# Mutating a minibinder against an Actinomycetes carrier domain

The target was a carrier domain-containing protein from Actinomycetes.

Target sequence: METDFAVASVGTTEAAVLEIVREVLARPGLGLDDDVFDNGATSLSFVLVLARINRDLHVTVSAAALAGVATPRNIAVCAGLAPADSKGA

Starting binder: SNSGSLSRDDIIPVMKNLVPESGLSDENKEIFQDLVDKREFRKIAAILEKLRKSADPRVKIILDAERDIIEYLLNQ

Backbone model:
Amino acid sequence: METDFAVASVGTTEAAVLEIVREVLARPGLGLDDDVFDNGATSLSFVLVLARINRDLHVTVSAAALAGVATPRNIAVCAGLAPADSKGA
Amino acid sequence: SNSGSLSRDDIIPVMKNLVPESGLSDENKEIFQDLVDKREFRKIAAILEKLRKSADPRVKIILDAERDIIEYLLNQ
Repeated sequence: METDFAVASVGTTEAAVLEIVREVLARPGLGLDDDVFDNGATSLSFVLVLARINRDLHVTVSAAALAGVATPRNIAVCAGLAPADSKGA
Repeated sequence: SNSGSLSRDDIIPVMKNLVPESGLSDENKEIFQDLVDKREFRKIAAILEKLRKSADPRVKIILDAERDIIEYLLNQ
């Protein structure tokens, strides 16, 4: 099975977001369904997570990521639905 | 990725994207967005302190995030 960058956008987005959340919160065991605010996130670290996602995944995640529980899965869903930014030149 | 290398240009869009969920009035959302665009962070901080005192708990989380971002940006 060949994989290109767009084929698993939600799945690879989930892995990338989870890794970013784990790194920013220093919680390597944090799971996809763990609320980040229950697992050490502060208001600042949450914003740093979103900013890292936007920059590294070339998207613009809105605060709609907070419409449900702030889990890496929900953040990744919002990132997968966001319009892609220019990749930079 | 560089986990510690976020710039103001990386962070400001996130500040603006939190505003719709902030519980602010439409007028205050517009004022906030304008002040962020003008980089008037001290004015934003003063406004946020007044607004968060009366906000419900969910709105306070968002307003606290905006305040903490501003303090982070002012200290860079």

All structures and binding outcomes here were computed, and none was tested by experiment.

## Trial 1: D10W+N17S

With D10W+N17S, predicted binding was weaker than for the starting design. Binder D10, in helix 1, had formed a salt bridge with target R55, and nearby N17 had hydrogen-bonded to the backbone of target V61. Tryptophan has no charge and serine has less reach, so either could have contributed. The variant could not be placed on the target with confidence.

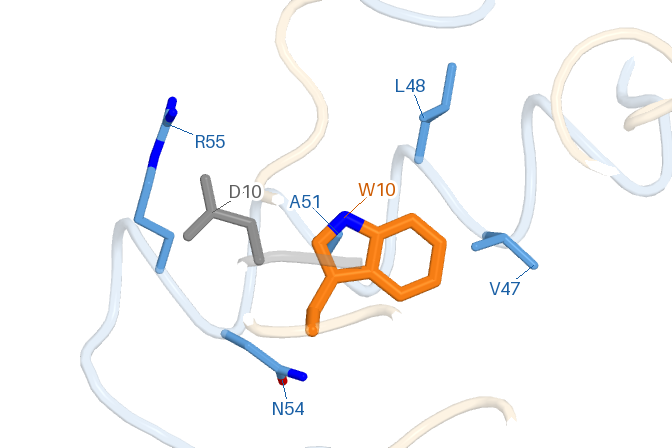
D10W overlaid on the earlier pose near target A51, N54 and R55, with the old side chain gray, the new one orange and target residues blue. Dashes in these pictures mark polar contacts in a single prediction; the text follows the consensus of the predictions, so the two can differ.

## Trial 2: D64Q

D64Q made the binder less likely to bind, by the model. D64, in binder helix 4, had no persistent contact with the target, yet neutralizing it left the pose uncertain. The contacts did not explain this.

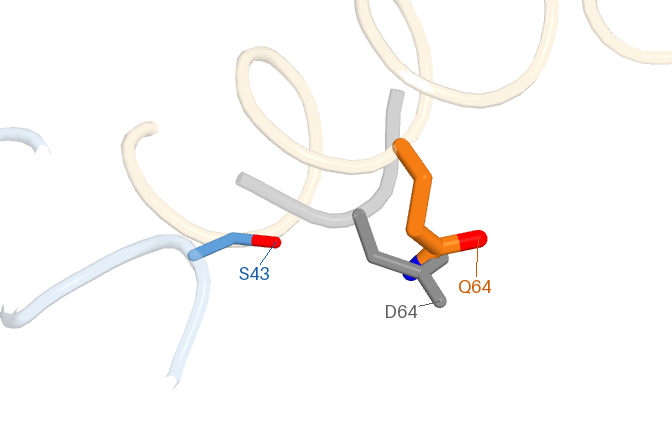
D64Q beside target S43.

## Trial 3: D10Y+E21H

Computed binding went down with D10Y+E21H, and no reliable pose emerged. Tyrosine removed the charge that had paired with target R55, a plausible cost. Binder E21, in a loop, had only grazed target A63 and A64, but its share in the loss could not be separated.

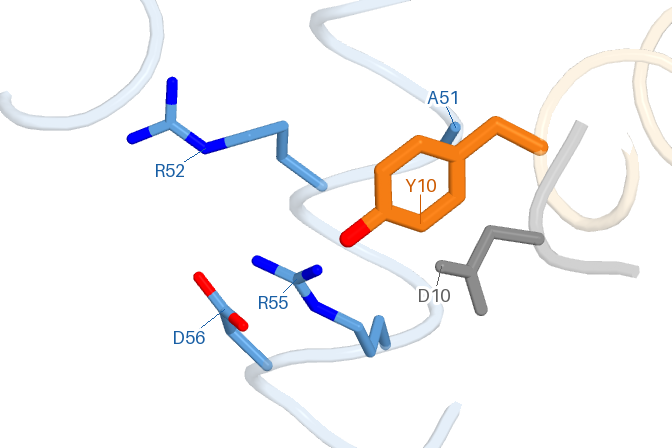
D10Y overlaid on the earlier pose near target A51, R52, R55 and D56.

## Trial 4: V14L+I69F

V14L+I69F gave a poorer predicted binder, with no dependable pose. Binder V14 had rested against target V47, L50 and A51, and I69, in helix 4, against the same V47. Both replacements were hydrophobic but larger, so one or both may have crowded this target helix.

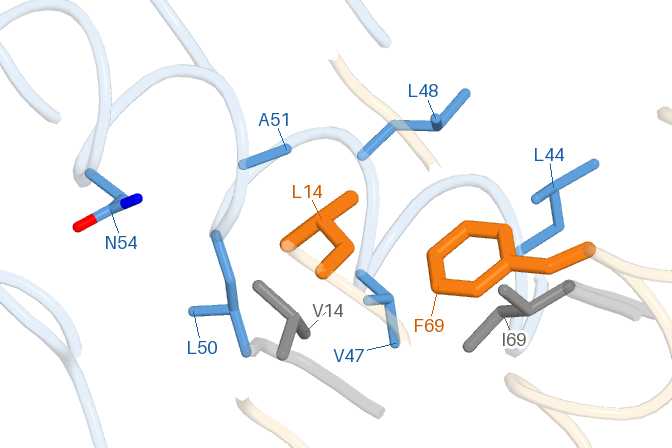
V14L and I69F around target V47, L50 and A51.

## Trial 5: L6Q

L6Q was predicted to diminish binding. From the binder's N-terminal loop, L6 had lain against target L48, A51 and R52. With glutamine the placement became uncertain, probably because a polar amide covers this largely nonpolar patch less well than leucine.

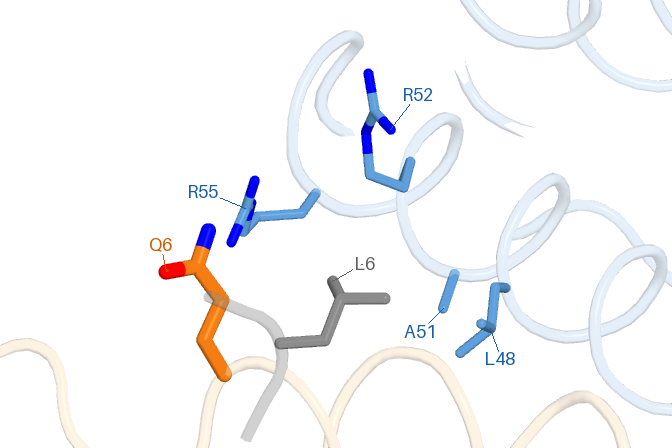
L6Q overlaid on the earlier pose near target L48, A51 and R52.

## Trial 6: I61P+D68N

The I61P+D68N variant was less likely to bind, by the model, and had no trustworthy pose. In binder helix 4, I61 had made no lasting target contact and D68 had just brushed target S43. Proline lacks a backbone NH and may have disturbed the helix, though it was not tested alone.

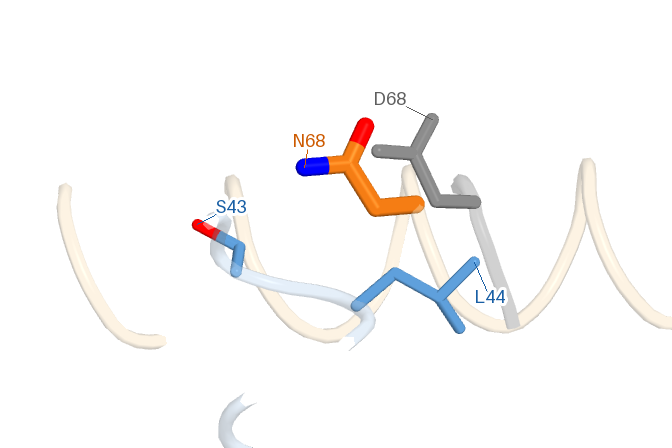
D68N near target S43 and L44.

## Trial 7: D10E+I11V

Predicted binding was weaker with D10E+I11V, and the pose was unresolved. Glutamate kept the charge facing target R55 but added a methylene, while valine shortened binder I11, which had lightly touched target V47 and L48. Either could have spoiled the fit; keeping the charge was not enough in this pair.

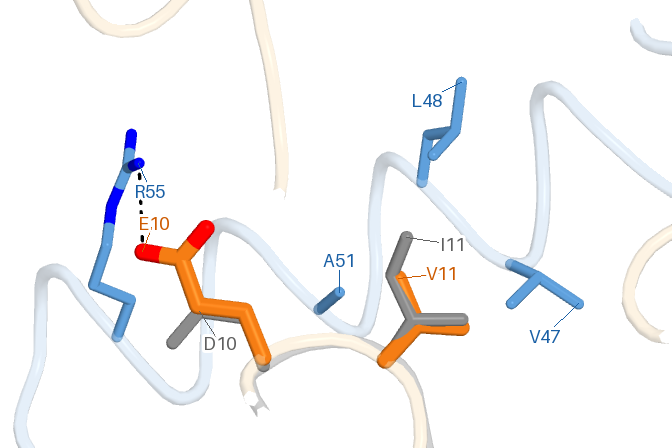
D10E and I11V near target V47, L48, A51 and R55.

## Trial 8: L6W+V14I

L6W+V14I lowered computed binding and gave no convincing placement. The binder's L6 and V14 had both leaned on target A51 and its helical neighbors. Both mutations added nonpolar bulk, which suggested that shape mattered here as well as hydrophobicity.

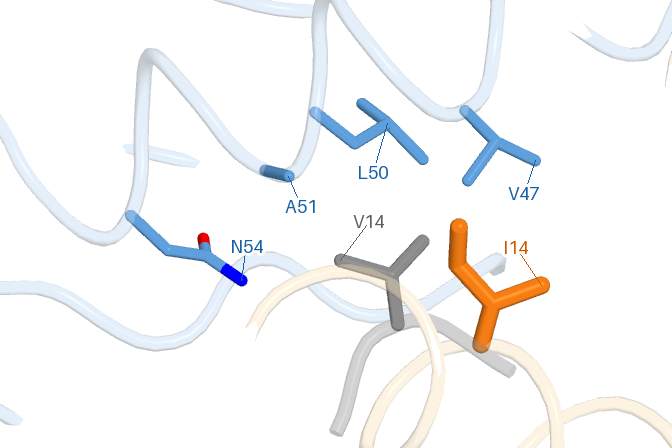
V14I overlaid on the earlier pose near target V47, L50 and A51.

## Trial 9: L18E+D68E

L18E+D68E was a poorer predicted binder whose position remained in doubt. Binder L18, in helix 1, had sat at the edge of target V47, A63 and L66, and D68 at the edge of target S43. A carboxylate beside those hydrophobic residues may have been costly to desolvate, although the longer acid at position 68 could also have mattered.

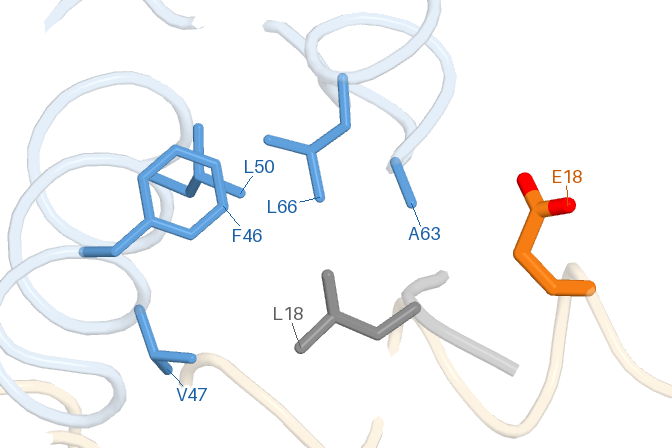
L18E overlaid on the earlier pose near target V47, A63 and L66.

## Trial 10: L6R

L6R was predicted to weaken binding, and the model settled on no firm pose. As with glutamine, the binder gave up the leucine that had covered target L48, A51 and R52. Arginine might also have been repelled by target R52 and R55.

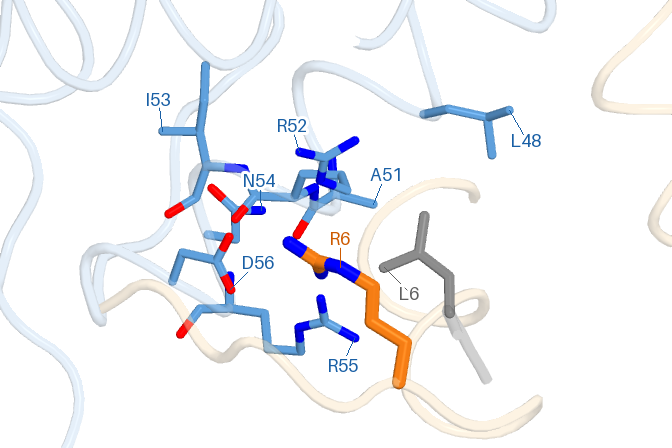
L6R overlaid on the earlier pose near target L48, R52 and R55.

## Trial 11: S3W+L6Y

Computed binding fell with S3W+L6Y, again without a reliable pose. Binder S3, in the N-terminal loop, had only skimmed target E23 and R52. Tyrosine may have fitted the patch around target L48 less well than leucine, consistent with the other replacements of L6, but S3W confounded the comparison.

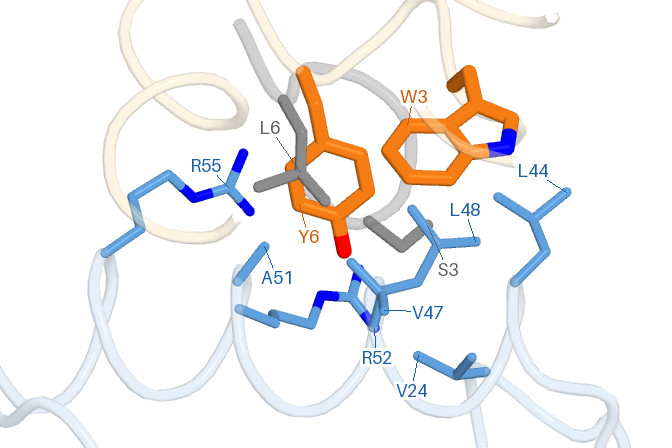
L6Y and S3W near target V24, L48, A51 and R52.

## Trial 12: I69A

I69A made predicted binding stronger and became the running best. Alanine still packed against target V47, as isoleucine had. Binder D68 now reached target L44, and binder Y72, already against L44, added target L48. The smaller side chain probably let helix 4 settle closer, which would also fit the loss with the phenylalanine-containing pair in trial 4.

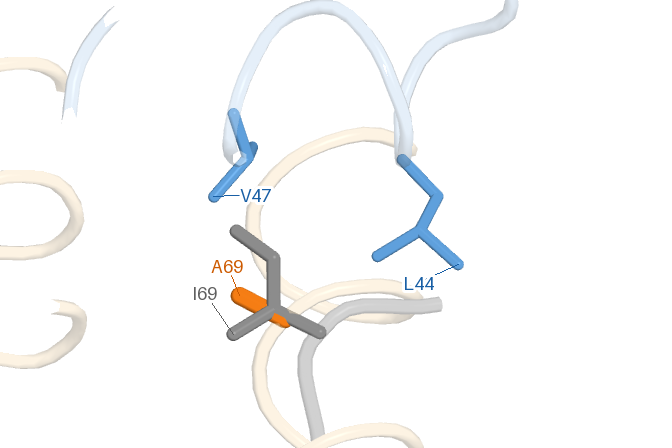
I69A beside target L44 and V47.

## Trial 13: S5Q+D10F

On the I69A background, S5Q+D10F was far less likely to bind, by the model, and lacked a credible pose. Binder D10 had both packed against target R55 and formed a salt bridge with it, whereas loop residue S5 now touched it only marginally. Losing the ion pair was the likelier cause, though neither mutation was isolated.

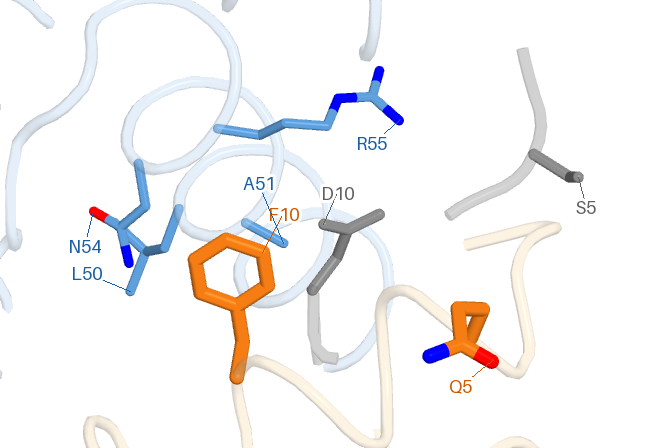
D10F and S5Q overlaid on the earlier pose near target A51, N54 and R55.

## Trial 14: I61F+D68A

Computed binding went up sharply with I61F+D68A, and both mutations joined I69A in the running best. Where binder I61 had made no stable contact, phenylalanine packed against target F37, F46, L66 and A67. The ring apparently reached a hydrophobic patch that isoleucine could not. Binder A68 kept the contact with target L44 and added S43, perhaps because a methyl group is easier to bury than a carboxylate.

Elsewhere, binder N17 gained packing and a hydrogen bond with target T60, and binder E21 a hydrogen bond to target S62, while binder V14 lost target V47. The improvement belonged to the pair, since neither mutation was tried alone.

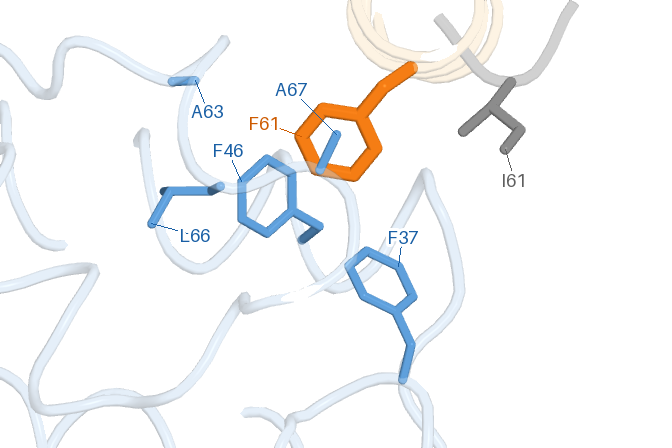
I61F among target F37, F46, L66 and A67.

## Trial 15: P57I+F61Y

P57I+F61Y was a much poorer predicted binder than the running best. Binder Y61 packed against target L66 and hydrogen-bonded to its backbone, but no longer engaged F37, F46 or A67. The hydroxyl may have kept the ring out of that nonpolar patch. In the same helix, I57 lost proline's faint contact with target A67. Binder I62 traded target A64 for L66, and binder N17 lost its hydrogen bond to target T60.

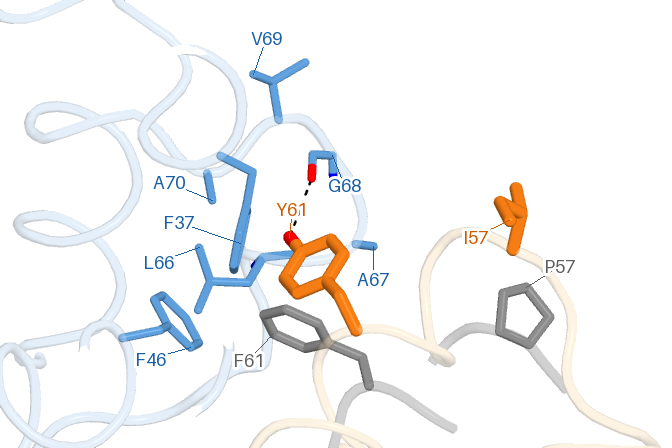
F61Y and P57I near target F37, F46, L66 and A67.

## Trial 16: I62H

I62H alone was predicted to diminish binding greatly. In binder helix 4, I62 had packed against target A63 and A64, whereas histidine held no consistent contact. Binder N17 also lost target T60, and binder E21 its hydrogen bond to target S62. The aliphatic side chain seemed to steady this whole stretch of the interface in a way the polar ring could not.

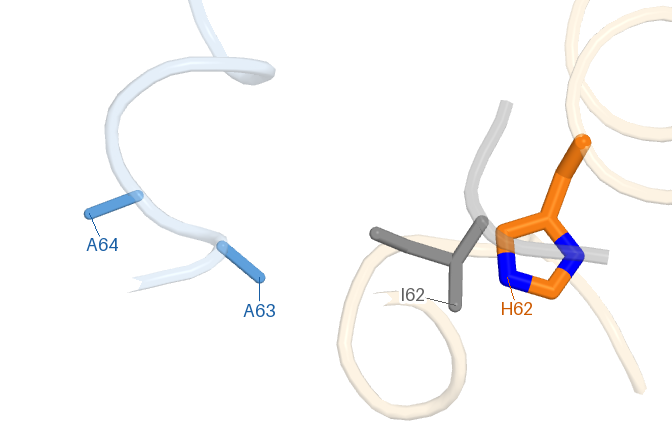
I62H beside target A63 and A64.

## Trial 17: G4V+D9E

With G4V+D9E, predicted binding was stronger, and both mutations were kept. Neither binder position 4, in the N-terminal loop, nor position 9, in helix 1, made a sustained target contact before or after. The contacts therefore offered no explanation.

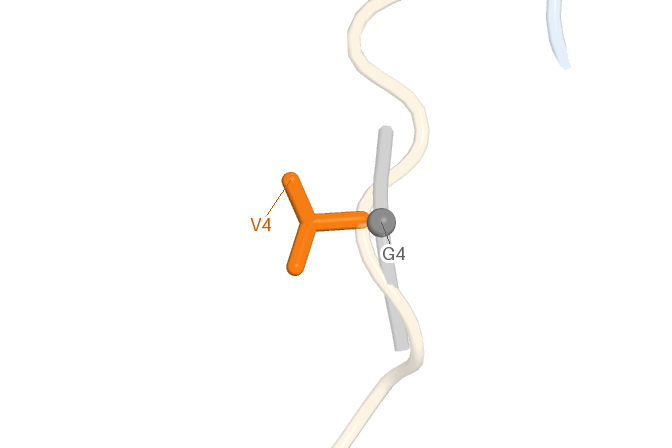
G4V, with no target residue close enough to be drawn.

## The final design

The best design overall carried G4V+D9E+I61F+D68A+I69A. It was a far better predicted binder than the start, with a confidently modelled interface.

Final binder: SNSVSLSREDIIPVMKNLVPESGLSDENKEIFQDLVDKREFRKIAAILEKLRKSADPRVKFILDAERAAIEYLLNQ

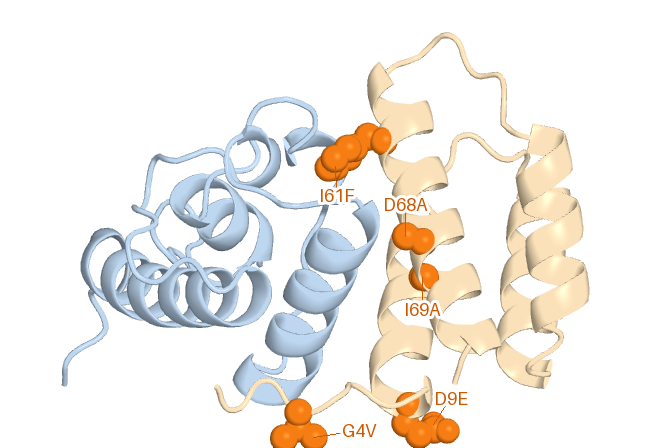
The final complex, with the target pale blue, the binder pale orange and the side chains that differ from the start as orange spheres.

## What the target wants from a binder

In binder helix 4, the predictions favored phenylalanine at 61, against target F37, F46, L66 and A67, and isoleucine at 62, against target A63 and A64. They favored alanines at 68 and 69, facing target S43, L44 and V47, with binder Y72 covering target L44 and L48.

Toward the binder's N-terminus, they favored keeping leucine at 6 against target L48 and R52, valine at 14 against target L50 and A51, and aspartate at 10 for the salt bridge to target R55. Binder N17 supplied a hydrogen bond to target T60, and binder E21 bonded to target S62 and the backbone of A63 and A64. Support for positions 10, 14, 17, 21, 61 and 68 came only from paired mutations.

The clearest things to avoid for predicted binding were polar or charged replacements for binder L6, histidine at 62 and a bulky side chain at 69. Paired trials also argued against aromatics at 6 or 10, larger residues at 14, an acid at 18, and tyrosine or proline at 61.